Nanobody Design Against SMU_1141c

The target is the UPF0223 protein SMU_1141c: MTKNYAYPLDLSWSTEEITSVLSFLNLVEKAYENRVEAALLLKSYQNYKTIVSSKLQEKQIDRNFERVSGYSTYRAVQAAKAKEKGFISLEN

The starting nanobody, numbered sequentially rather than by an antibody scheme: QVQLVESGGGLVQPGGSLRLSCAASGFTFSSYIMNWVRQPPGKGLEWVSGIDSDGSLTTYADSVEGRFTIIRDNDKKMVYLQMTSLKTEDTAVYYCAREPDDDDGFYSELPPVEGQGTQVTVSS

This is the structural model for those sequences.
């Protein structure tokens, strides 16, 4: 799928940090566009939270991402926590 | 008993200013993220602003950034919303809402409303 939006990145992050954040956001996209393993999403989220440790910063990124993509990181993570094992698939 | 009591609403002209207050009791205020949430007439709840438990980080919805300022006073267990350059679109019932500031939780997209709110009407 061709993406026609910019990811809400902080350019003060290192290349490694940006890659980790993008990996997480790409799994959230996969949850909405197809399906994703709940355990994989949660593991990626754990690494993402080491970079975006503040709940308020996380909320800002989620709102910015949902504005451009229609996808909610919050809903994806909550769905993965509820599922624990197996796949999640979300609708807008 | 947890209580969040909003006040300071009123009728104001476009371009005007207003300061909302929220008095908190019945919980450890300094352990909570505090938010302002609003409900415009005939619409659902809309998140407005948030502030970390120690006040070090503030965030705003795009529609209010640059016009509204969230402030907290942990000694007095108060949170405020300083509103300036008010627009008719800001007309709503405003609520403060709390969220635990802990490592185990994801932020709440719309924290539950616990108070009666305070009406802000921006009209000429």
């Amino acid at each position: 799928m061709t993406k026609n939006y910019a990811y809400p990145l902080d350019l003060s992050w290192s290349t490694e940090e940006i890659t980790s954040v993008l990996s997480f956001l790409n799994l959230v996209e996969k949850a909405y566009e197809n399906r994703v393993e709940a355990a994989l999403l949660l593991k990626s989220y754990q690494n993402y939270k080491t970079i975006v440790s503040s709940k308020l910063q996380e909320k800002q990124i989620d709102r910015n991402f949902e504005r451009v993509s229609g996808y909610s990181t919050y809903r994806a993570v909550q769905a993965a926590k509820a599922k624990e094992k197996g796949f999640i698939s979300l609708e807008n | 008993q947890v209580q969040l009591v909003e006040s300071g609403g009123g009728l104001v002209q476009p371009g005007g200013s207003l300061r909302l207050s929220c008095a908190a009791s019945g919980f450890t205020f300094s352990s909570y993220i505090m938010n302002w949430v609003r409900q415009p007439p005939g619409k659902g709840l809309e998140w407005v602003s948030g502030i970390d438990s120690d006040g070090s980080l503030t965030t705003y919805a795009d529609s209010v950034e640059g016009r509204f300022t969230i402030i907290r006073d942990n000694d007095k267990k108060m949170v405020y919303l300083q509103m300036t350059s008010l627009k008719t679109e800001d007309t709503a019932v405003y609520y403060c809402a709390r969220e635990p500031d802990d490592d185990d939780g994801f932020y709440s997209e719309l924290p539950p409303v616990e108070g009666q709110g305070t009406q802000v009407t921006v009209s000429s």

Every structure and binding effect described here is predicted by computation, not measured.

The first mutant, I33D/G50V/Y107N, ranks worse than the starting design, which remains the template. In the template, binder Ile33 lies against target Lys55, Gly50 grazes target Leu56, and Tyr107 nestles among target Lys55, Glu58, Lys59, Asp62 and Tyr74. Losing that ring is a plausible cost, but the mutant cannot be placed reliably, and no single change can be blamed.

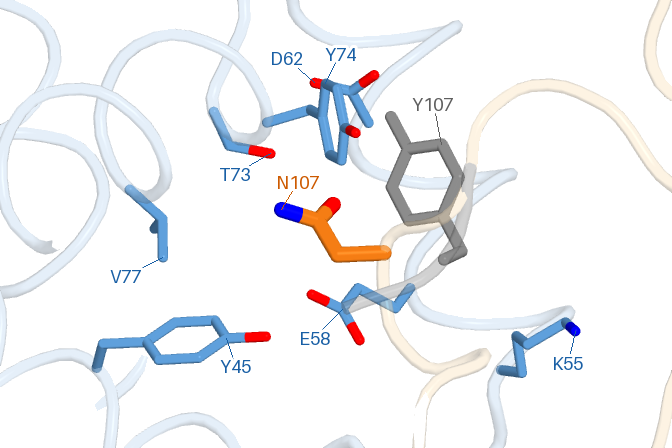
Y107N, with the old side chain gray, the new one orange, and target residues, including Lys55, Asp62 and Tyr74, blue. Throughout, dashed lines are the polar contacts of just the one model drawn; only those that persist from model to model count as bonds in the text.

Y107F is expected to leave affinity about the same, and the template stays. Phenylalanine gives up the hydrogen bond to target Asp62 but touches all the same neighbors, suggesting that the hydroxyl contributes little.

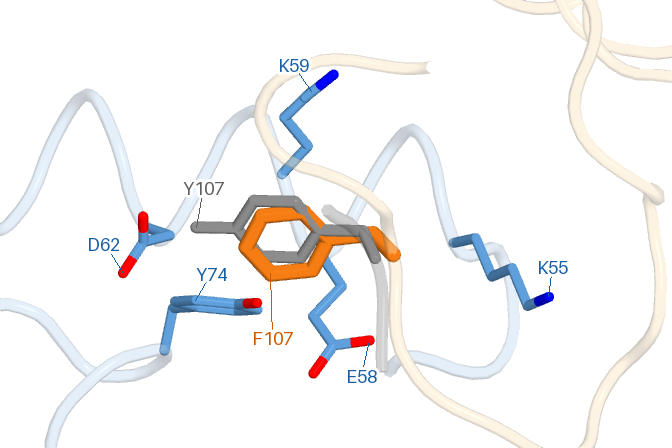
Y107F among target Lys55, Glu58, Lys59, Asp62 and Tyr74.

For E109D, the predicted effect is neutral, and it is not kept. The shorter acid leaves target Tyr74 and only brushes target Lys59, while binder Ile33 loses touch with target Lys55. Neither lost contact seems decisive.

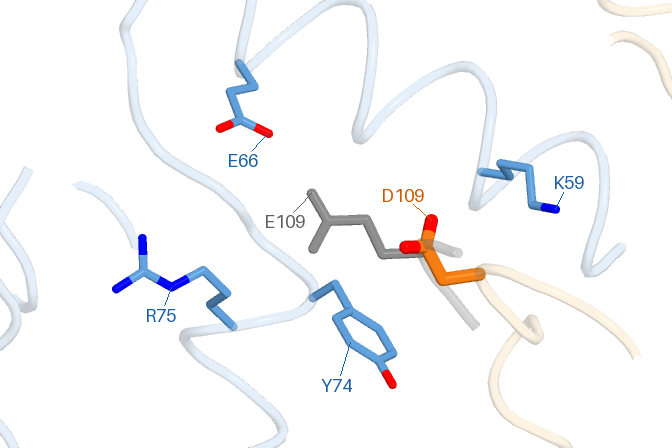
E109D near target Lys59 and Tyr74.

T59W/D102Y/E109K is computed to be unfavorable. In the template, binder Thr59 rests on target Leu56, Asp102 forms a salt bridge with target Lys55, and Glu109 meets target Tyr74. Removing acids beside a lysine-rich surface may hurt, though without a dependable pose the cause stays open.

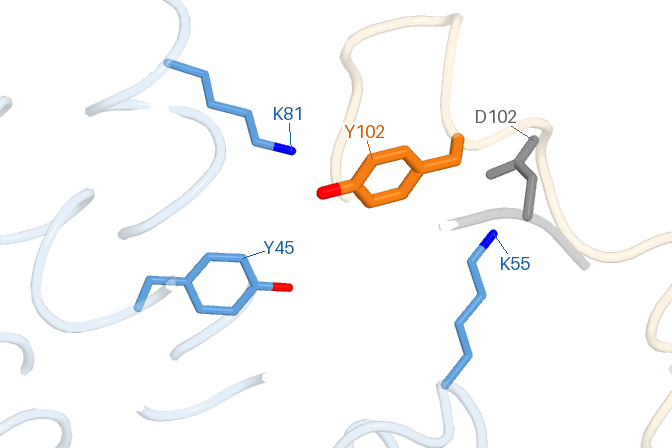
D102Y laid onto the template's pose, with target Tyr45, Lys55 and Lys81.

F106Y/Y107E/E109L is expected to reduce affinity. Binder Phe106 sits against target Tyr45, Tyr74 and Val77 in the template, and the other two replaced residues also touch that Tyr74. The changes may disrupt this cluster, but their own contacts are uncertain.

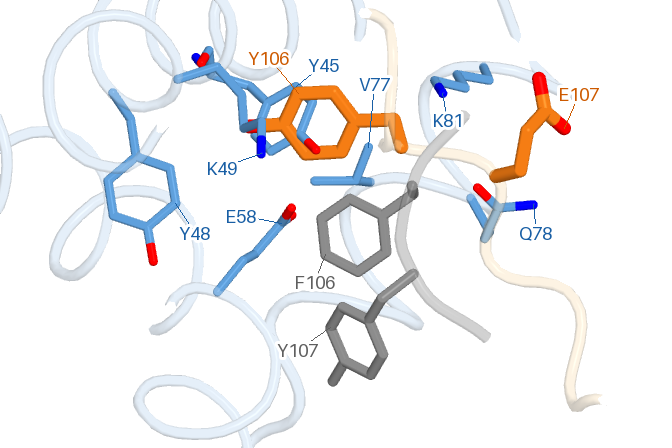
F106Y and Y107E laid onto the template's pose, with target Tyr45, Glu58 and Val77.

The predicted effect of G50T/E99D/E109Y is negative. Binder Gly50 originally skims target Leu56, Glu99 skims target Lys55 and Lys59, and Glu109 leans on target Tyr74. No trustworthy complex emerges, so contacts cannot explain the result.

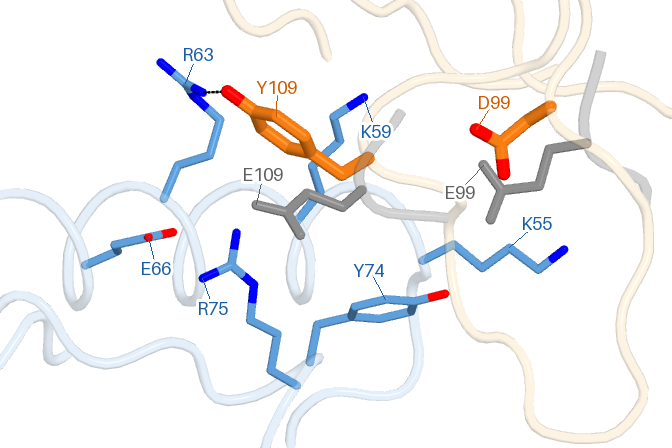
E109Y and E99D with target Lys55, Lys59 and Tyr74.

Y107E alone ranks worse, and its binding mode is unresolved. Glutamate removes the ring and would bring negative charge near target Glu58 and Asp62. Since phenylalanine is tolerated, lost packing, repulsion or both are likelier causes than the missing hydroxyl.

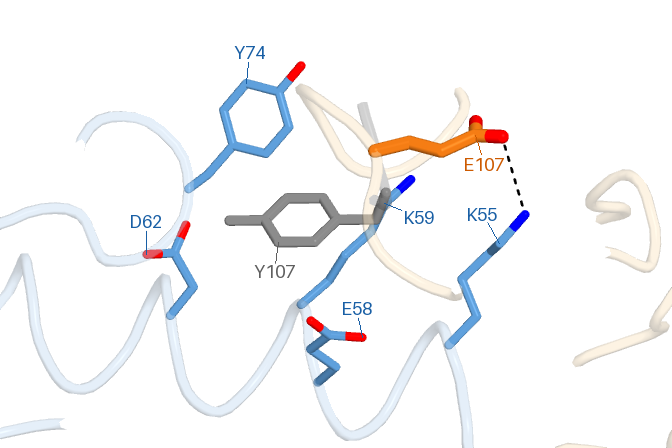
Y107E with target Glu58, Asp62 and Tyr74.

I33V/Y107M/P111Q is computed to be unfavorable and yields no reliable placement. It shortens binder Ile33 beside target Lys55, replaces Pro111 at the fringe of target Lys59, and removes the Tyr107 ring. Methionine may be a poor substitute for that ring, but the accompanying changes obscure its role.

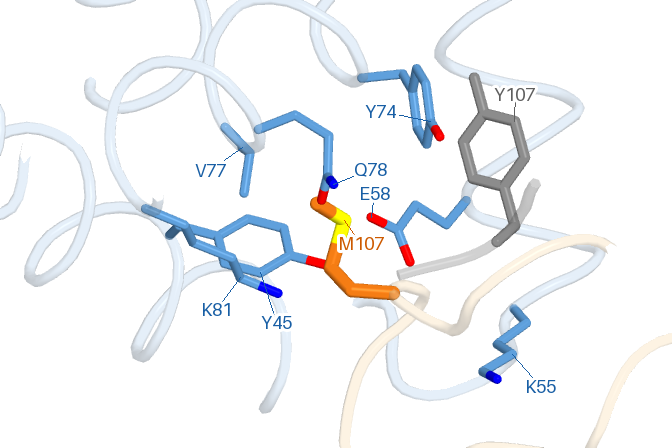
Y107M laid onto the template's pose, with target Lys55, Glu58 and Tyr74.

F106Y ranks about level, so the starting design is still the template. Tyrosine keeps contact with target Tyr45 and Val77, leaves Tyr74, and hydrogen-bonds to Lys81. Binder Glu109 also comes close to the like-charged target Asp62, so gains and losses may cancel.

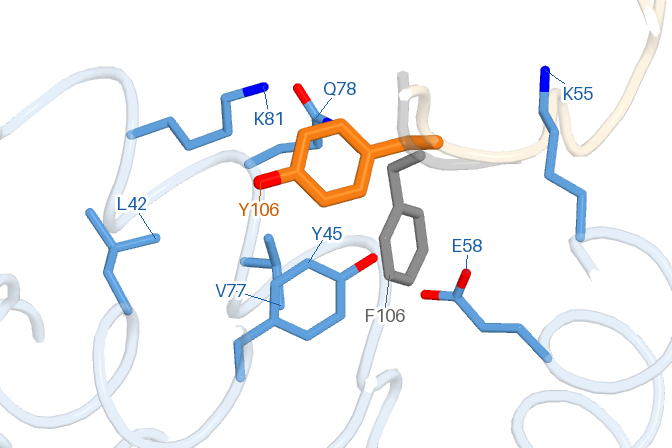
F106Y with target Tyr45, Val77 and Lys81.

F106M is expected to enhance affinity greatly, and this mutant becomes the template. Methionine touches target Tyr45, Tyr74 and Val77, just as phenylalanine does. Nearby, binder Asp104 replaces Pro100 in a backbone hydrogen bond with target Lys55. A flexible nonpolar chain may fit the patch better and let the loop settle, although such similar contacts do not explain the size of the gain.

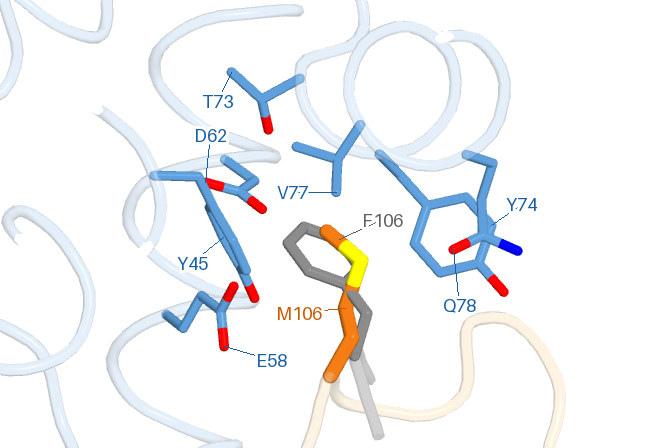
F106M with target Tyr45, Tyr74 and Val77.

D103N has essentially no predicted effect and is not carried forward. Asparagine lies more fully against target Ser53 than aspartate does, but neither the closer contact nor the lost charge appears to matter much.

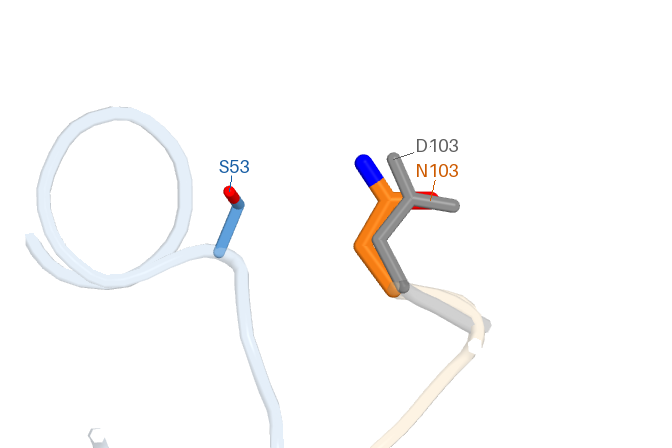
D103N beside target Ser53.

With T59M the predicted effect is positive, and the change joins the template. Binder Thr59 touches target Leu56 and Gln60, whereas methionine also reaches target Lys59 and Arg63. Its length probably lets it lie along their hydrocarbon stems. Elsewhere, binder Asp101 meets target Ser54, and the bonds to target Lys55 rearrange: Pro100 and Asp101 gain hydrogen bonds, while Asp102 loses its salt bridge and Asp104 its backbone hydrogen bond.

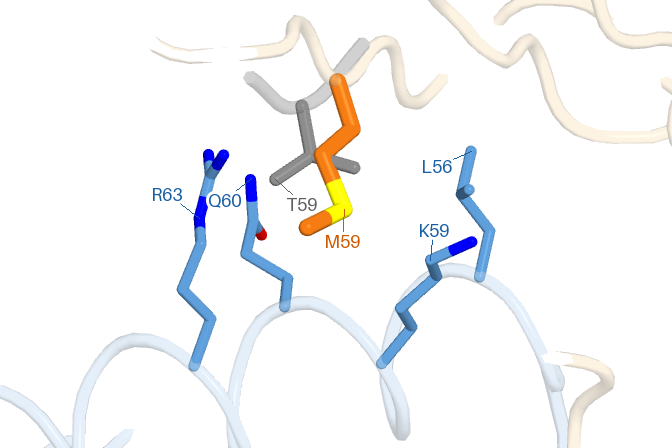
T59M with target Leu56, Lys59, Gln60 and Arg63.

D52K/Y107F/E109F ranks better, and all three changes enter the template. Binder residue 52 shifts from target Leu56 to Ser54. Phe107 keeps the ring's neighbors, trading the hydrogen bond to target Asp62 for a backbone one with target Glu58. Phe109, like the glutamate it replaces, touches target Tyr74 and makes a backbone hydrogen bond with target Lys59. An uncharged ring may suit that tyrosine better. At target Lys55, binder Asp102 regains its salt bridge and adds a backbone hydrogen bond, while Pro100, Asp101 and Asp103 lose interactions. Y107F alone is neutral in the starting design, but the credit here cannot be divided.

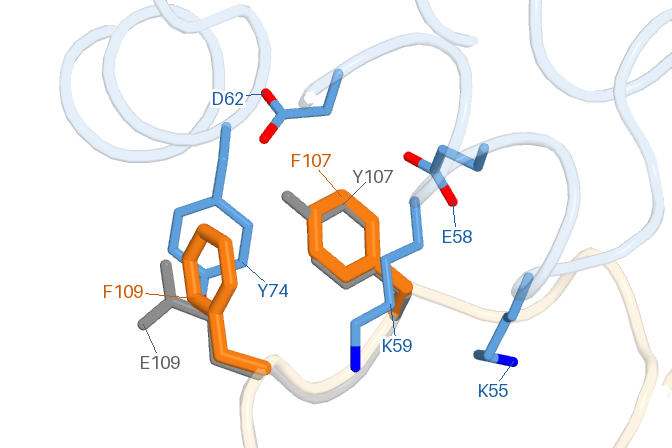
Y107F and E109F with target Glu58, Lys59, Asp62 and Tyr74.

G105K is computed to be strongly unfavorable. The new lysine keeps glycine's backbone hydrogen bond with target Lys49 and adds contact with target Lys55. Binder Lys52 and Asp101 both let go of target Ser54, while new polar bonds form to target Ser53 and Lys55. The loop may need glycine's flexibility, or positive charge may sit badly near the target's lysines.

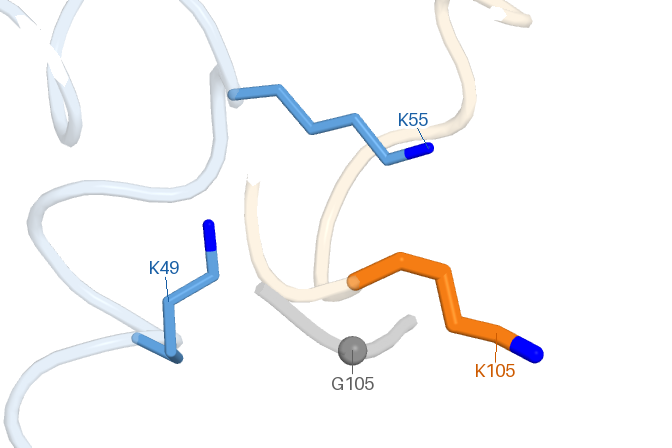
G105K with target Lys49 and Lys55.

T58Y ranks about the same, leaving the template unchanged. Threonine only grazes target Gln60, and tyrosine only grazes target Leu56 and Gln60. The position seems too peripheral for added bulk to help.

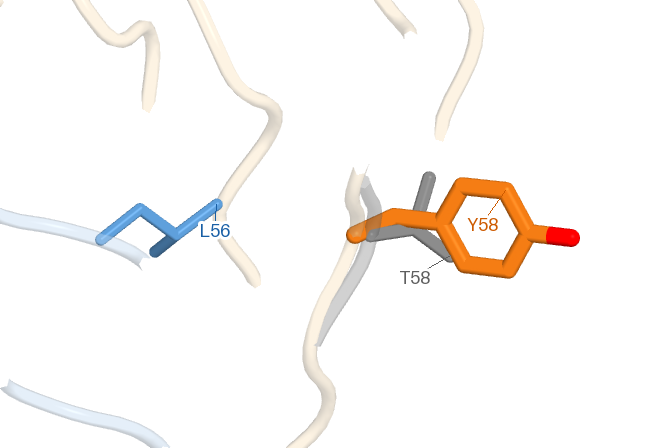
T58Y near target Leu56.

I51V/L57I/M106D is expected to reduce affinity sharply. Binder residue 51 stays marginal to target Leu56, and residue 57 keeps that leucine but loses target Gln57. Asp106 exchanges methionine's packing on target Tyr45, Tyr74, Val77 and Gln78 for a hydrogen bond to Gln78 and a salt bridge with Lys81. Binder Trp47 and Asp101 also lose contacts, though Glu99 pairs with target Lys59. Abandoning the nonpolar patch is the likeliest cost, but M106D is not tested alone.

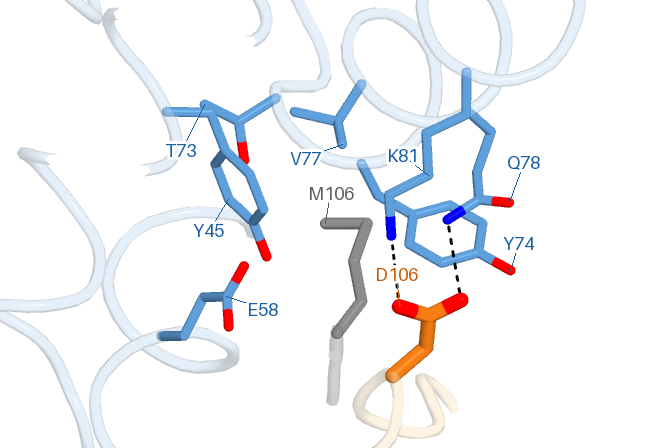
M106D with target Tyr45, Val77, Gln78 and Lys81.

M59D has a negative predicted effect and is discarded. Aspartate keeps contact with target Gln60 and forms a salt bridge with target Arg63, but no longer reaches target Leu56 or Lys59. Binder Asp102 also loses its backbone hydrogen bond with target Lys55. The new charge pair apparently cannot repay these losses.

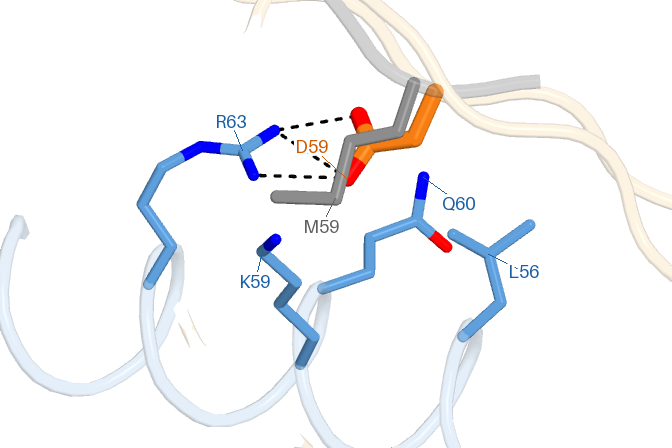
M59D with target Leu56, Lys59, Gln60 and Arg63.

The best design, D52K/T59M/F106M/Y107F/E109F, ranks far better than the start and has a confidently predicted interface: QVQLVESGGGLVQPGGSLRLSCAASGFTFSSYIMNWVRQPPGKGLEWVSGIKSDGSLTMYADSVEGRFTIIRDNDKKMVYLQMTSLKTEDTAVYYCAREPDDDDGMFSFLPPVEGQGTQVTVSS

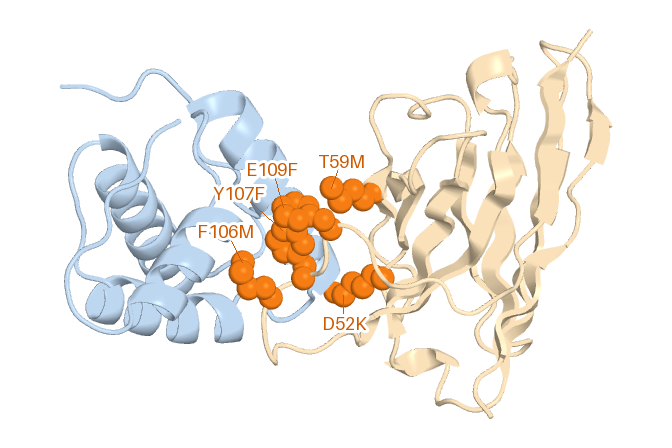
The final complex, with the target pale blue, the binder pale orange, and side chains that differ from the start as orange spheres.

Against this target, the predictions favor flexible nonpolar side chains at two binder positions: methionine at 106, against target Tyr45, Tyr74 and Val77, and methionine at 59, along the target helix from Leu56 to Arg63. Binder position 107 appears to need an aromatic ring, either tyrosine or phenylalanine. Binder Lys52 and Phe109 are supported only as part of a combination.

Around this packing, the favored design keeps the acidic binder stretch from Asp101 to Asp104 against target Lys49, Ser53, Ser54 and Lys55, with glycine at 105. The predictions argue against lysine at 105, glutamate at 107, and trading packing for a salt bridge at 59 and probably at 106.